Shaping a minibinder for Blastocystis prefoldin subunit 5 alpha

How can a small protein cover greasy side chains while satisfying the polar groups scattered among them? That is the problem posed by this site on prefoldin subunit 5 alpha from Blastocystis, where methionines, glutamines and lysines share a surface built from helices, strands and a loop.

Target sequence: MSTASSTAKVINLTDYSLPQLENLLQTLLAQREQAVSMLNTMKDTNEKAEKAMEALKCMKPGNENKDVLIPVSANIMVPGKVENVDHVYVSIGANYVVEKTVDDANQFFSKQKTMLDASIKSVRSQAMSLEDQLYPVRKMIEIRKLQQQQQQASAK

Starting binder, 89 residues: GKRLLFAARLMAQNFGGDDDISELFDKLISEFSKIIESVDDDDDEEVKKQAIKAIRNLPADFAKEHDDEDAVETAAFPLELLKQLIQKQ

In silico complex, binder last:
Amino acid sequence: MSTASSTAKVINLTDYSLPQLENLLQTLLAQREQAVSMLNTMKDTNEKAEKAMEALKCMKPGNENKDVLIPVSANIMVPGKVENVDHVYVSIGANYVVEKTVDDANQFFSKQKTMLDASIKSVRSQAMSLEDQLYPVRKMIEIRKLQQQQQQASAK
Amino acid sequence: GKRLLFAARLMAQNFGGDDDISELFDKLISEFSKIIESVDDDDDEEVKKQAIKAIRNLPADFAKEHDDEDAVETAAFPLELLKQLIQKQ
């Protein structure tokens, strides 16, 4: 949504033809789909952050060189050992991996979760606003179709 | 086309206000506009490909411009989310 829609302009839908209304409907549906997809991506990322913080609990002095299973994909794990429990390498996105202490990594994921929780709330509100815009467009399409039916009946 | 710009603006609205990253998103939206103008509207895969390429290089370039390694970490996460959103389209 452009920032101009924060004071959304009132559009008189009665001025739109049926093809114009159907085009507007498709645009709004696509925008709602993107907002929902973004919500799902943010929720998945929050879940990964929670799982990462849970995994970090195993990074303590008594666990150096213990055998662990290292996931290389969602369903494949390889055996390994944790040689250094004081530092981790965190994937922060865009193919960047940064070395952090365990405490710094926990702070990173906690901050990420807080930011995502706020963003999820904002995007959910925007998705609801798009739904509110869809309702009158659908009602006007229904009205235009009834008007067509009345015109065809009168011609017979 | 319009889906790409909407996704980028949605990300900028939710992440650009927390730091000095708004300039990065402004540059990205400008680059996405150029991609949309230069690529056939029917070629969604080429639009996605060029958009992801634009996202790939920006964190390092931005960090060099601002002489700030922390900018890479700050920008990388929001850009990764945008990349994932584009790839799901």

All structures and outcomes here are computed, and none has been checked at the bench. Residues belong to the binder unless marked as the target's. At the start, binder helix 1 lies against the target's helices, helix 3 meets target Y96 on a strand, and helix 4 spans both regions. Each candidate is built from the best design so far and compared with it.

What happens with N14D and E80V?

Prediction: Computed binding goes down. N14 in helix 1 hydrogen bonds to target S122, and E80 in helix 4 to the backbone of target A94. Valine's side chain cannot make such a bond, which may matter, but the candidate has no reliable modelled position.

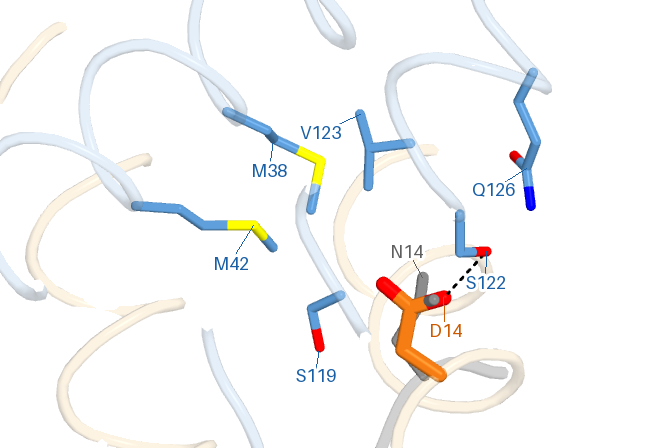
N14D near target M38, S122 and Q126, with the old side chain gray, the new one orange and target residues blue. Throughout, dashed lines are the polar contacts of just the one model drawn; the discussion ignores those that don't recur across predictions.

How do L10I, F15W and E73G fare?

Prediction: This is a poorer predicted binder. In helix 1, L10 covers target M38, while F15 covers target M42 and M115. Their replacements may fit less well, and glycine cannot keep E73's salt bridge to target K100. The new contacts are too uncertain to separate these possibilities.

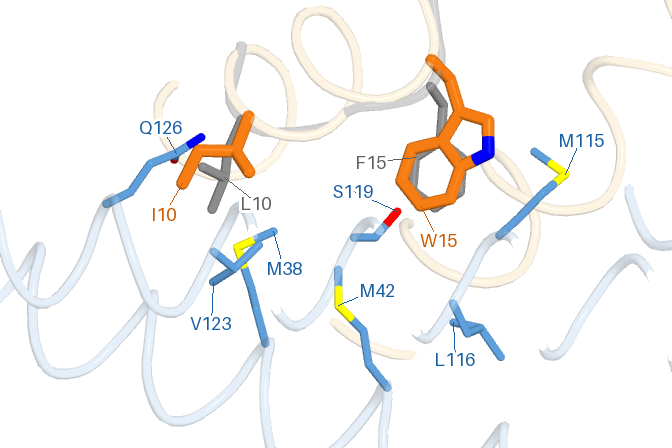
F15W and L10I near target M38, M42 and M115.

What about A7Y, E80A and L81Q?

Prediction: The calculation disfavors them and finds no dependable bound arrangement. A7 only grazes target Q34, and L81 lightly meets target T41, T45 and L116. Added bulk at 7, polarity at 81 or removal of E80's hydrogen bond could each be responsible.

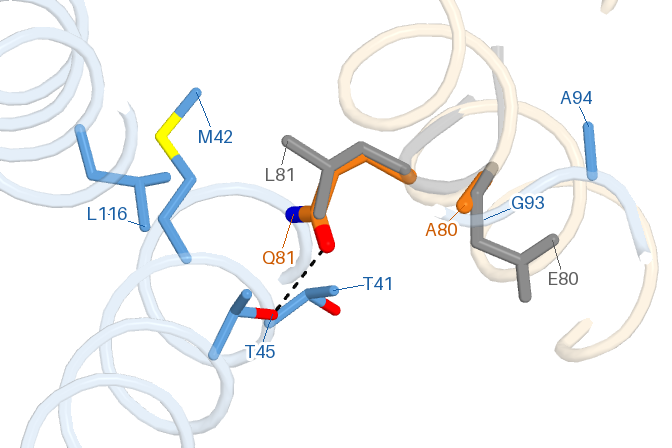
L81Q and E80A near target T45, A94 and L116.

What do R3K, K83E and K88L do?

Prediction: They are predicted to be tolerated, without a gain, so the starting design stays. In helix 1, K3 keeps a backbone hydrogen bond with target Q34 but lacks arginine's salt bridge to target E33. In helix 4, position 88 loses its hydrogen bond to target T41, and 83 its faint contact with target N95. The lost contacts appear dispensable.

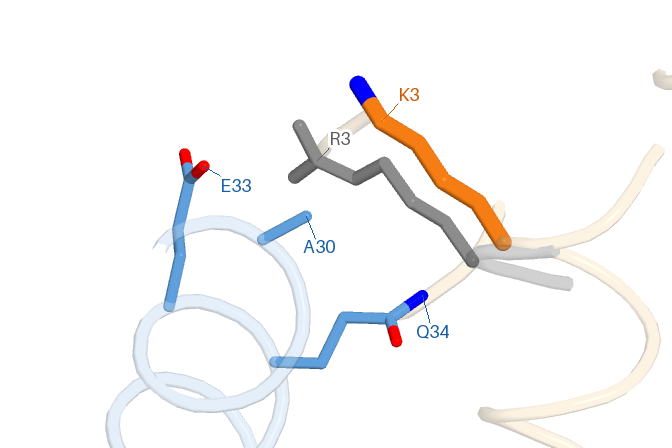
R3K beside target A30, E33 and Q34.

How does the model judge L81F with Q89V?

Prediction: The candidate is less likely to bind, by the model. Q89, at the chain's end, only brushes target Q34. A ring at 81 might crowd target T41, T45 and L116, although no trustworthy structure confirms this.

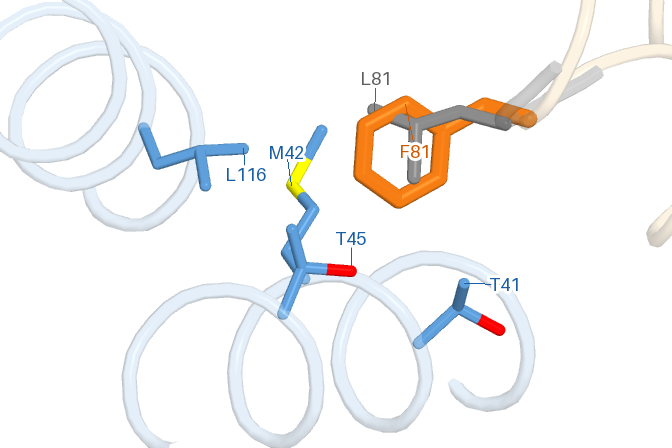
L81F among target T41, M42, T45 and L116.

What follows from L10Y and E80I?

Prediction: The pair is predicted to be damaging, and its placement is unresolved. Tyrosine may suit target M38 less well than leucine does, and isoleucine's side chain cannot hydrogen bond to the target loop at A94.

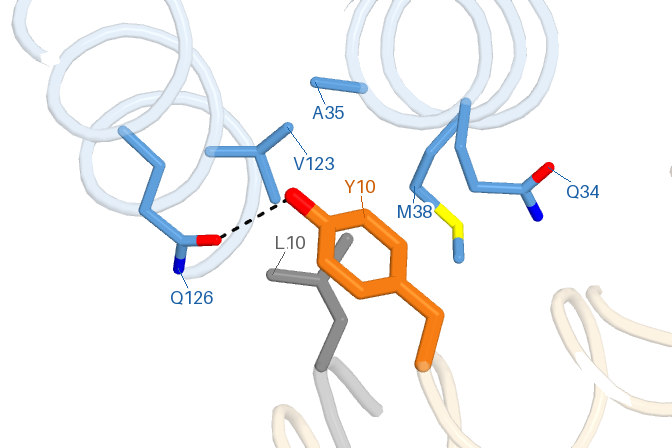
L10Y near target Q34, M38 and V123.

What is the effect of F6Q, P59Y and K83I?

Prediction: Computed binding goes up, and all three swaps carry forward. In helix 3, Y59 reaches target A94 as well as Y96, plausibly covering the loop better than proline. Q6 gives up phenylalanine's packing against target Q31 and Q34, and I83 has no lasting contact. Elsewhere, T74 gains a hydrogen bond to target K111 and K88 a salt bridge to target D44, while V72 leaves target Y96. No single swap can claim the gain.

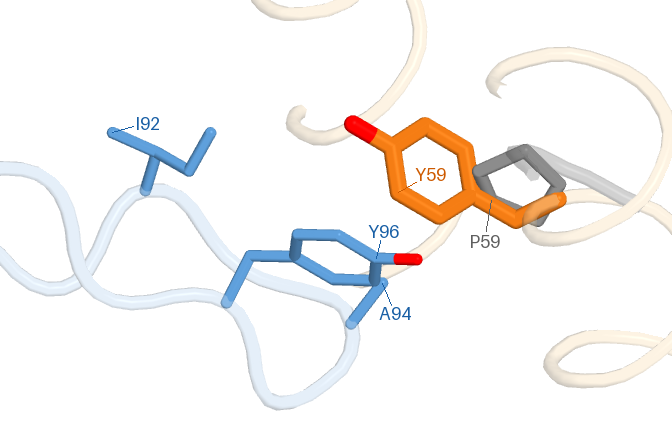
P59Y beside target I92, A94 and Y96.

How do R56N and E73Y compare?

Prediction: They make a poorer predicted binder. Y73 still lies against target I92 and K100, but a neutral ring cannot preserve the salt bridge. N56 in helix 3 only skims target N95, where arginine made firmer contact, and T74's hydrogen bond disappears. Each loss may contribute.

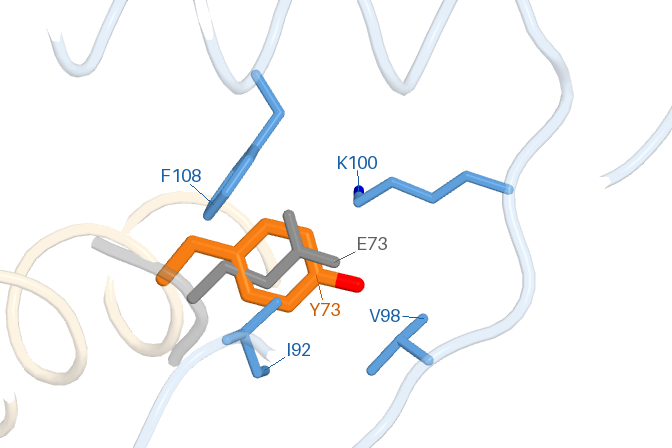
E73Y near target I92, K100 and F108.

What comes of A76M with L81Y?

Prediction: Computed binding drops. M76 trades target I92 for target G93, A94 and Y96, while Y81 leaves target T45 and hydrogen bonds to the backbone of target M38. Meanwhile F77 loses target L116, L85 loses target M38, and Y59 loses target A94. The larger side chains may gain contacts by displacing their neighbors.

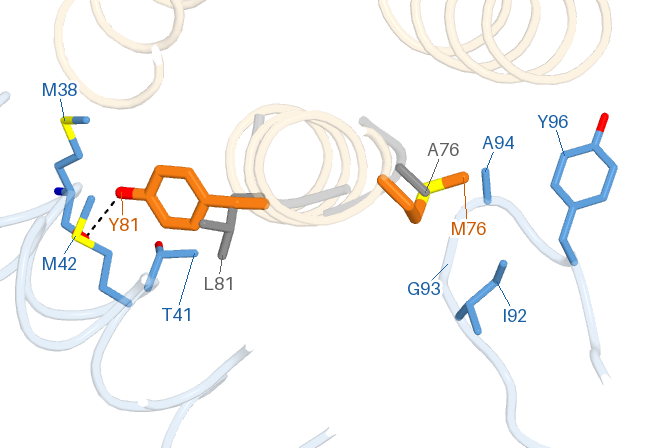
L81Y and A76M near target M38, T41, I92 and Y96.

What if the swaps are E73R, E80A and Q89E?

Prediction: They are strongly disfavored by the calculation, with no credible bound structure. Arginine puts a positive charge where glutamate paired with target K100, suggesting repulsion. E80's bond to the target loop is also removed, and Q89's hydrogen bond to target Q34 may be disturbed.

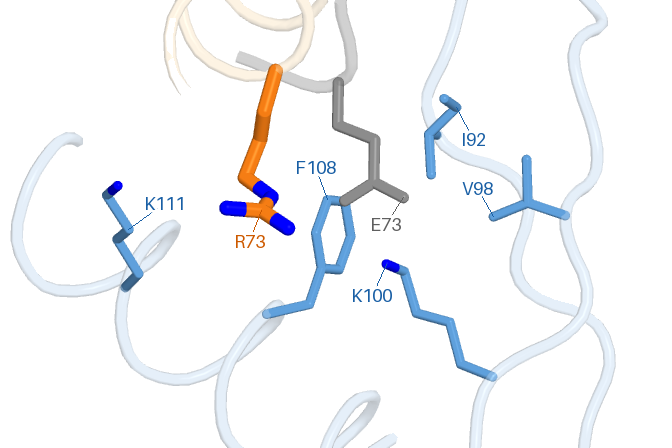
E73R near target I92, K100 and K111.

How do Q6S and F77H perform?

Prediction: Computed binding is about unchanged, and neither swap is kept. Position 6 remains peripheral. H77 in helix 4 retains phenylalanine's contacts with target Q112, M115 and L116, and its new hydrogen bond to target Q112 may offset losing target T45.

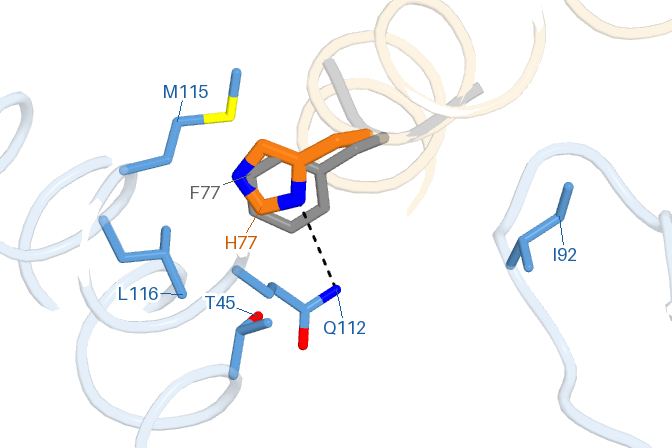
F77H among target T45, Q112, M115 and L116.

What results from N14F, E73W and L85S?

Prediction: The model finds this candidate far less likely to bind and cannot place it reliably. The aromatic rings replace polar partners of target S122 and K100, while serine shortens the side chain covering target S37 and M38. Any of these changes could be costly.

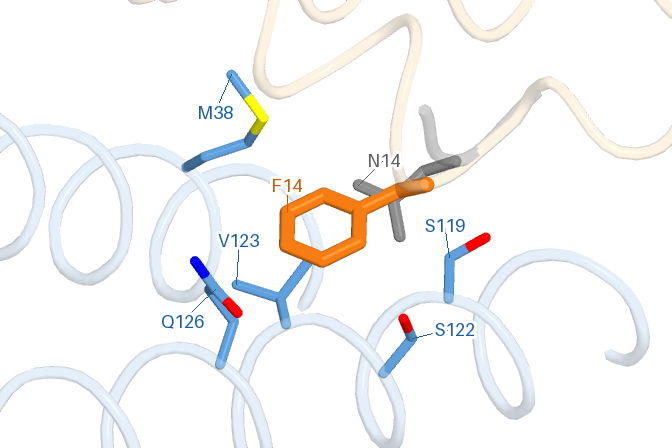
N14F near target M38, S122 and Q126.

Where do Y59N, A76G and F77N lead?

Prediction: Computed binding goes down. N59 loses target Y96, G76 scarcely reaches target I92, and N77 loses target T45 and L116. Reduced nonpolar coverage is a plausible cause, and glycine may also loosen helix 4.

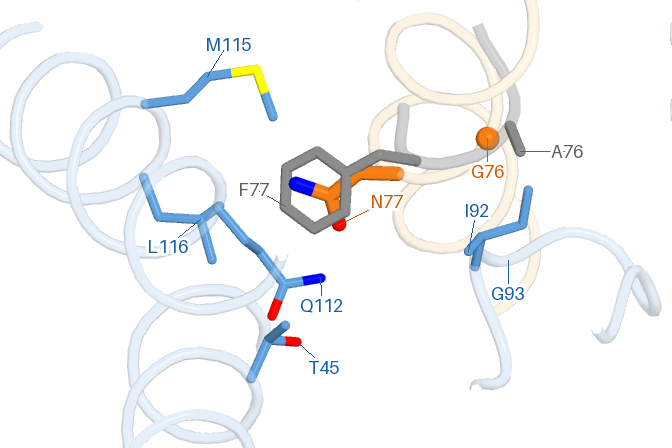
F77N and A76G near target I92, M115 and L116.

What happens with R3P and F77L?

Prediction: This is a far better predicted binder and becomes the best design so far. L77 loses target T45 but keeps target Q112, M115 and L116, perhaps fitting them more easily than a ring. P3 drops the salt bridge to target E33 yet keeps the backbone bond with target Q34. N14 gains a hydrogen bond to target Q126, F15 reaches target S119, and A63 meets target Y96. These modest changes do not fully explain so large a gain or show which swap supplies it.

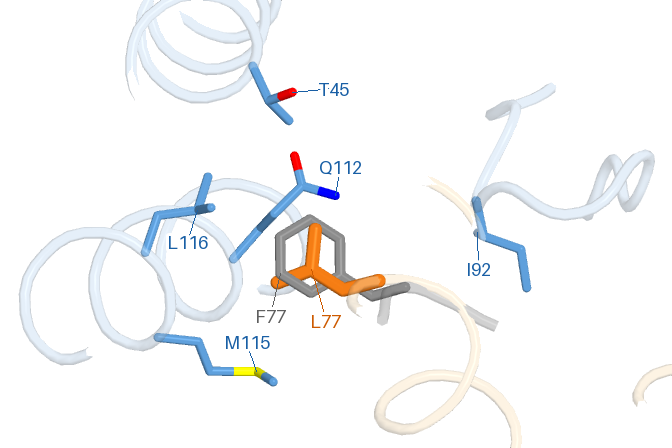
F77L among target T45, Q112, M115 and L116.

How do A7N and M11L fare?

Prediction: The calculation favors the pair, and both are kept. Where alanine only grazed target Q34, N7 rests against target M38, which L11 contacts just as methionine did. L85 also gains target T41. Fuller coverage of target M38 may outweigh the loss of hydrogen bonds to target Q34 and Q126 and of F15's contact with target M42.

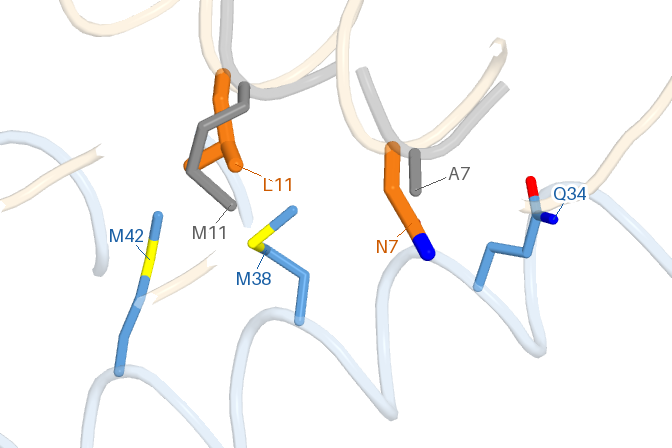
A7N and M11L beside target Q34, M38 and M42.

That candidate is the best overall and a far better predicted binder than the start. It carries R3P, F6Q, A7N, M11L, P59Y, F77L and K83I.

Final sequence: GKPLLQNARLLAQNFGGDDDISELFDKLISEFSKIIESVDDDDDEEVKKQAIKAIRNLYADFAKEHDDEDAVETAALPLELLIQLIQKQ

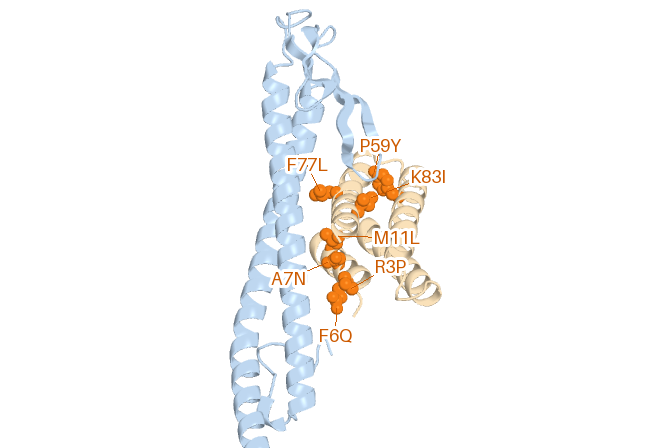
The final complex, with the target pale blue, the binder pale orange and side chains that differ from the start as orange spheres.

What does this target want from a binder? The predictions favor moderately sized, mostly nonpolar side chains against its helices: N7, L10, L11 and L85 around target M38, L77 against target M115 and L116, and L81 among target T41, M42 and T45. Rings have a place at F15, beside target M115, and at Y59, over target A94 and Y96, while small A76 sits against target I92. Around this packing, the favored designs keep polar partners: E73 for target K100, E80 for the backbone of target A94, N14 for target S122 and T74 for target K111.

The predictions argue against replacing E73, E80 or N14, putting a ring or glutamine at 81, or shrinking 59, 76 and 77 together. Because every candidate combines swaps, these preferences for individual positions remain inferences.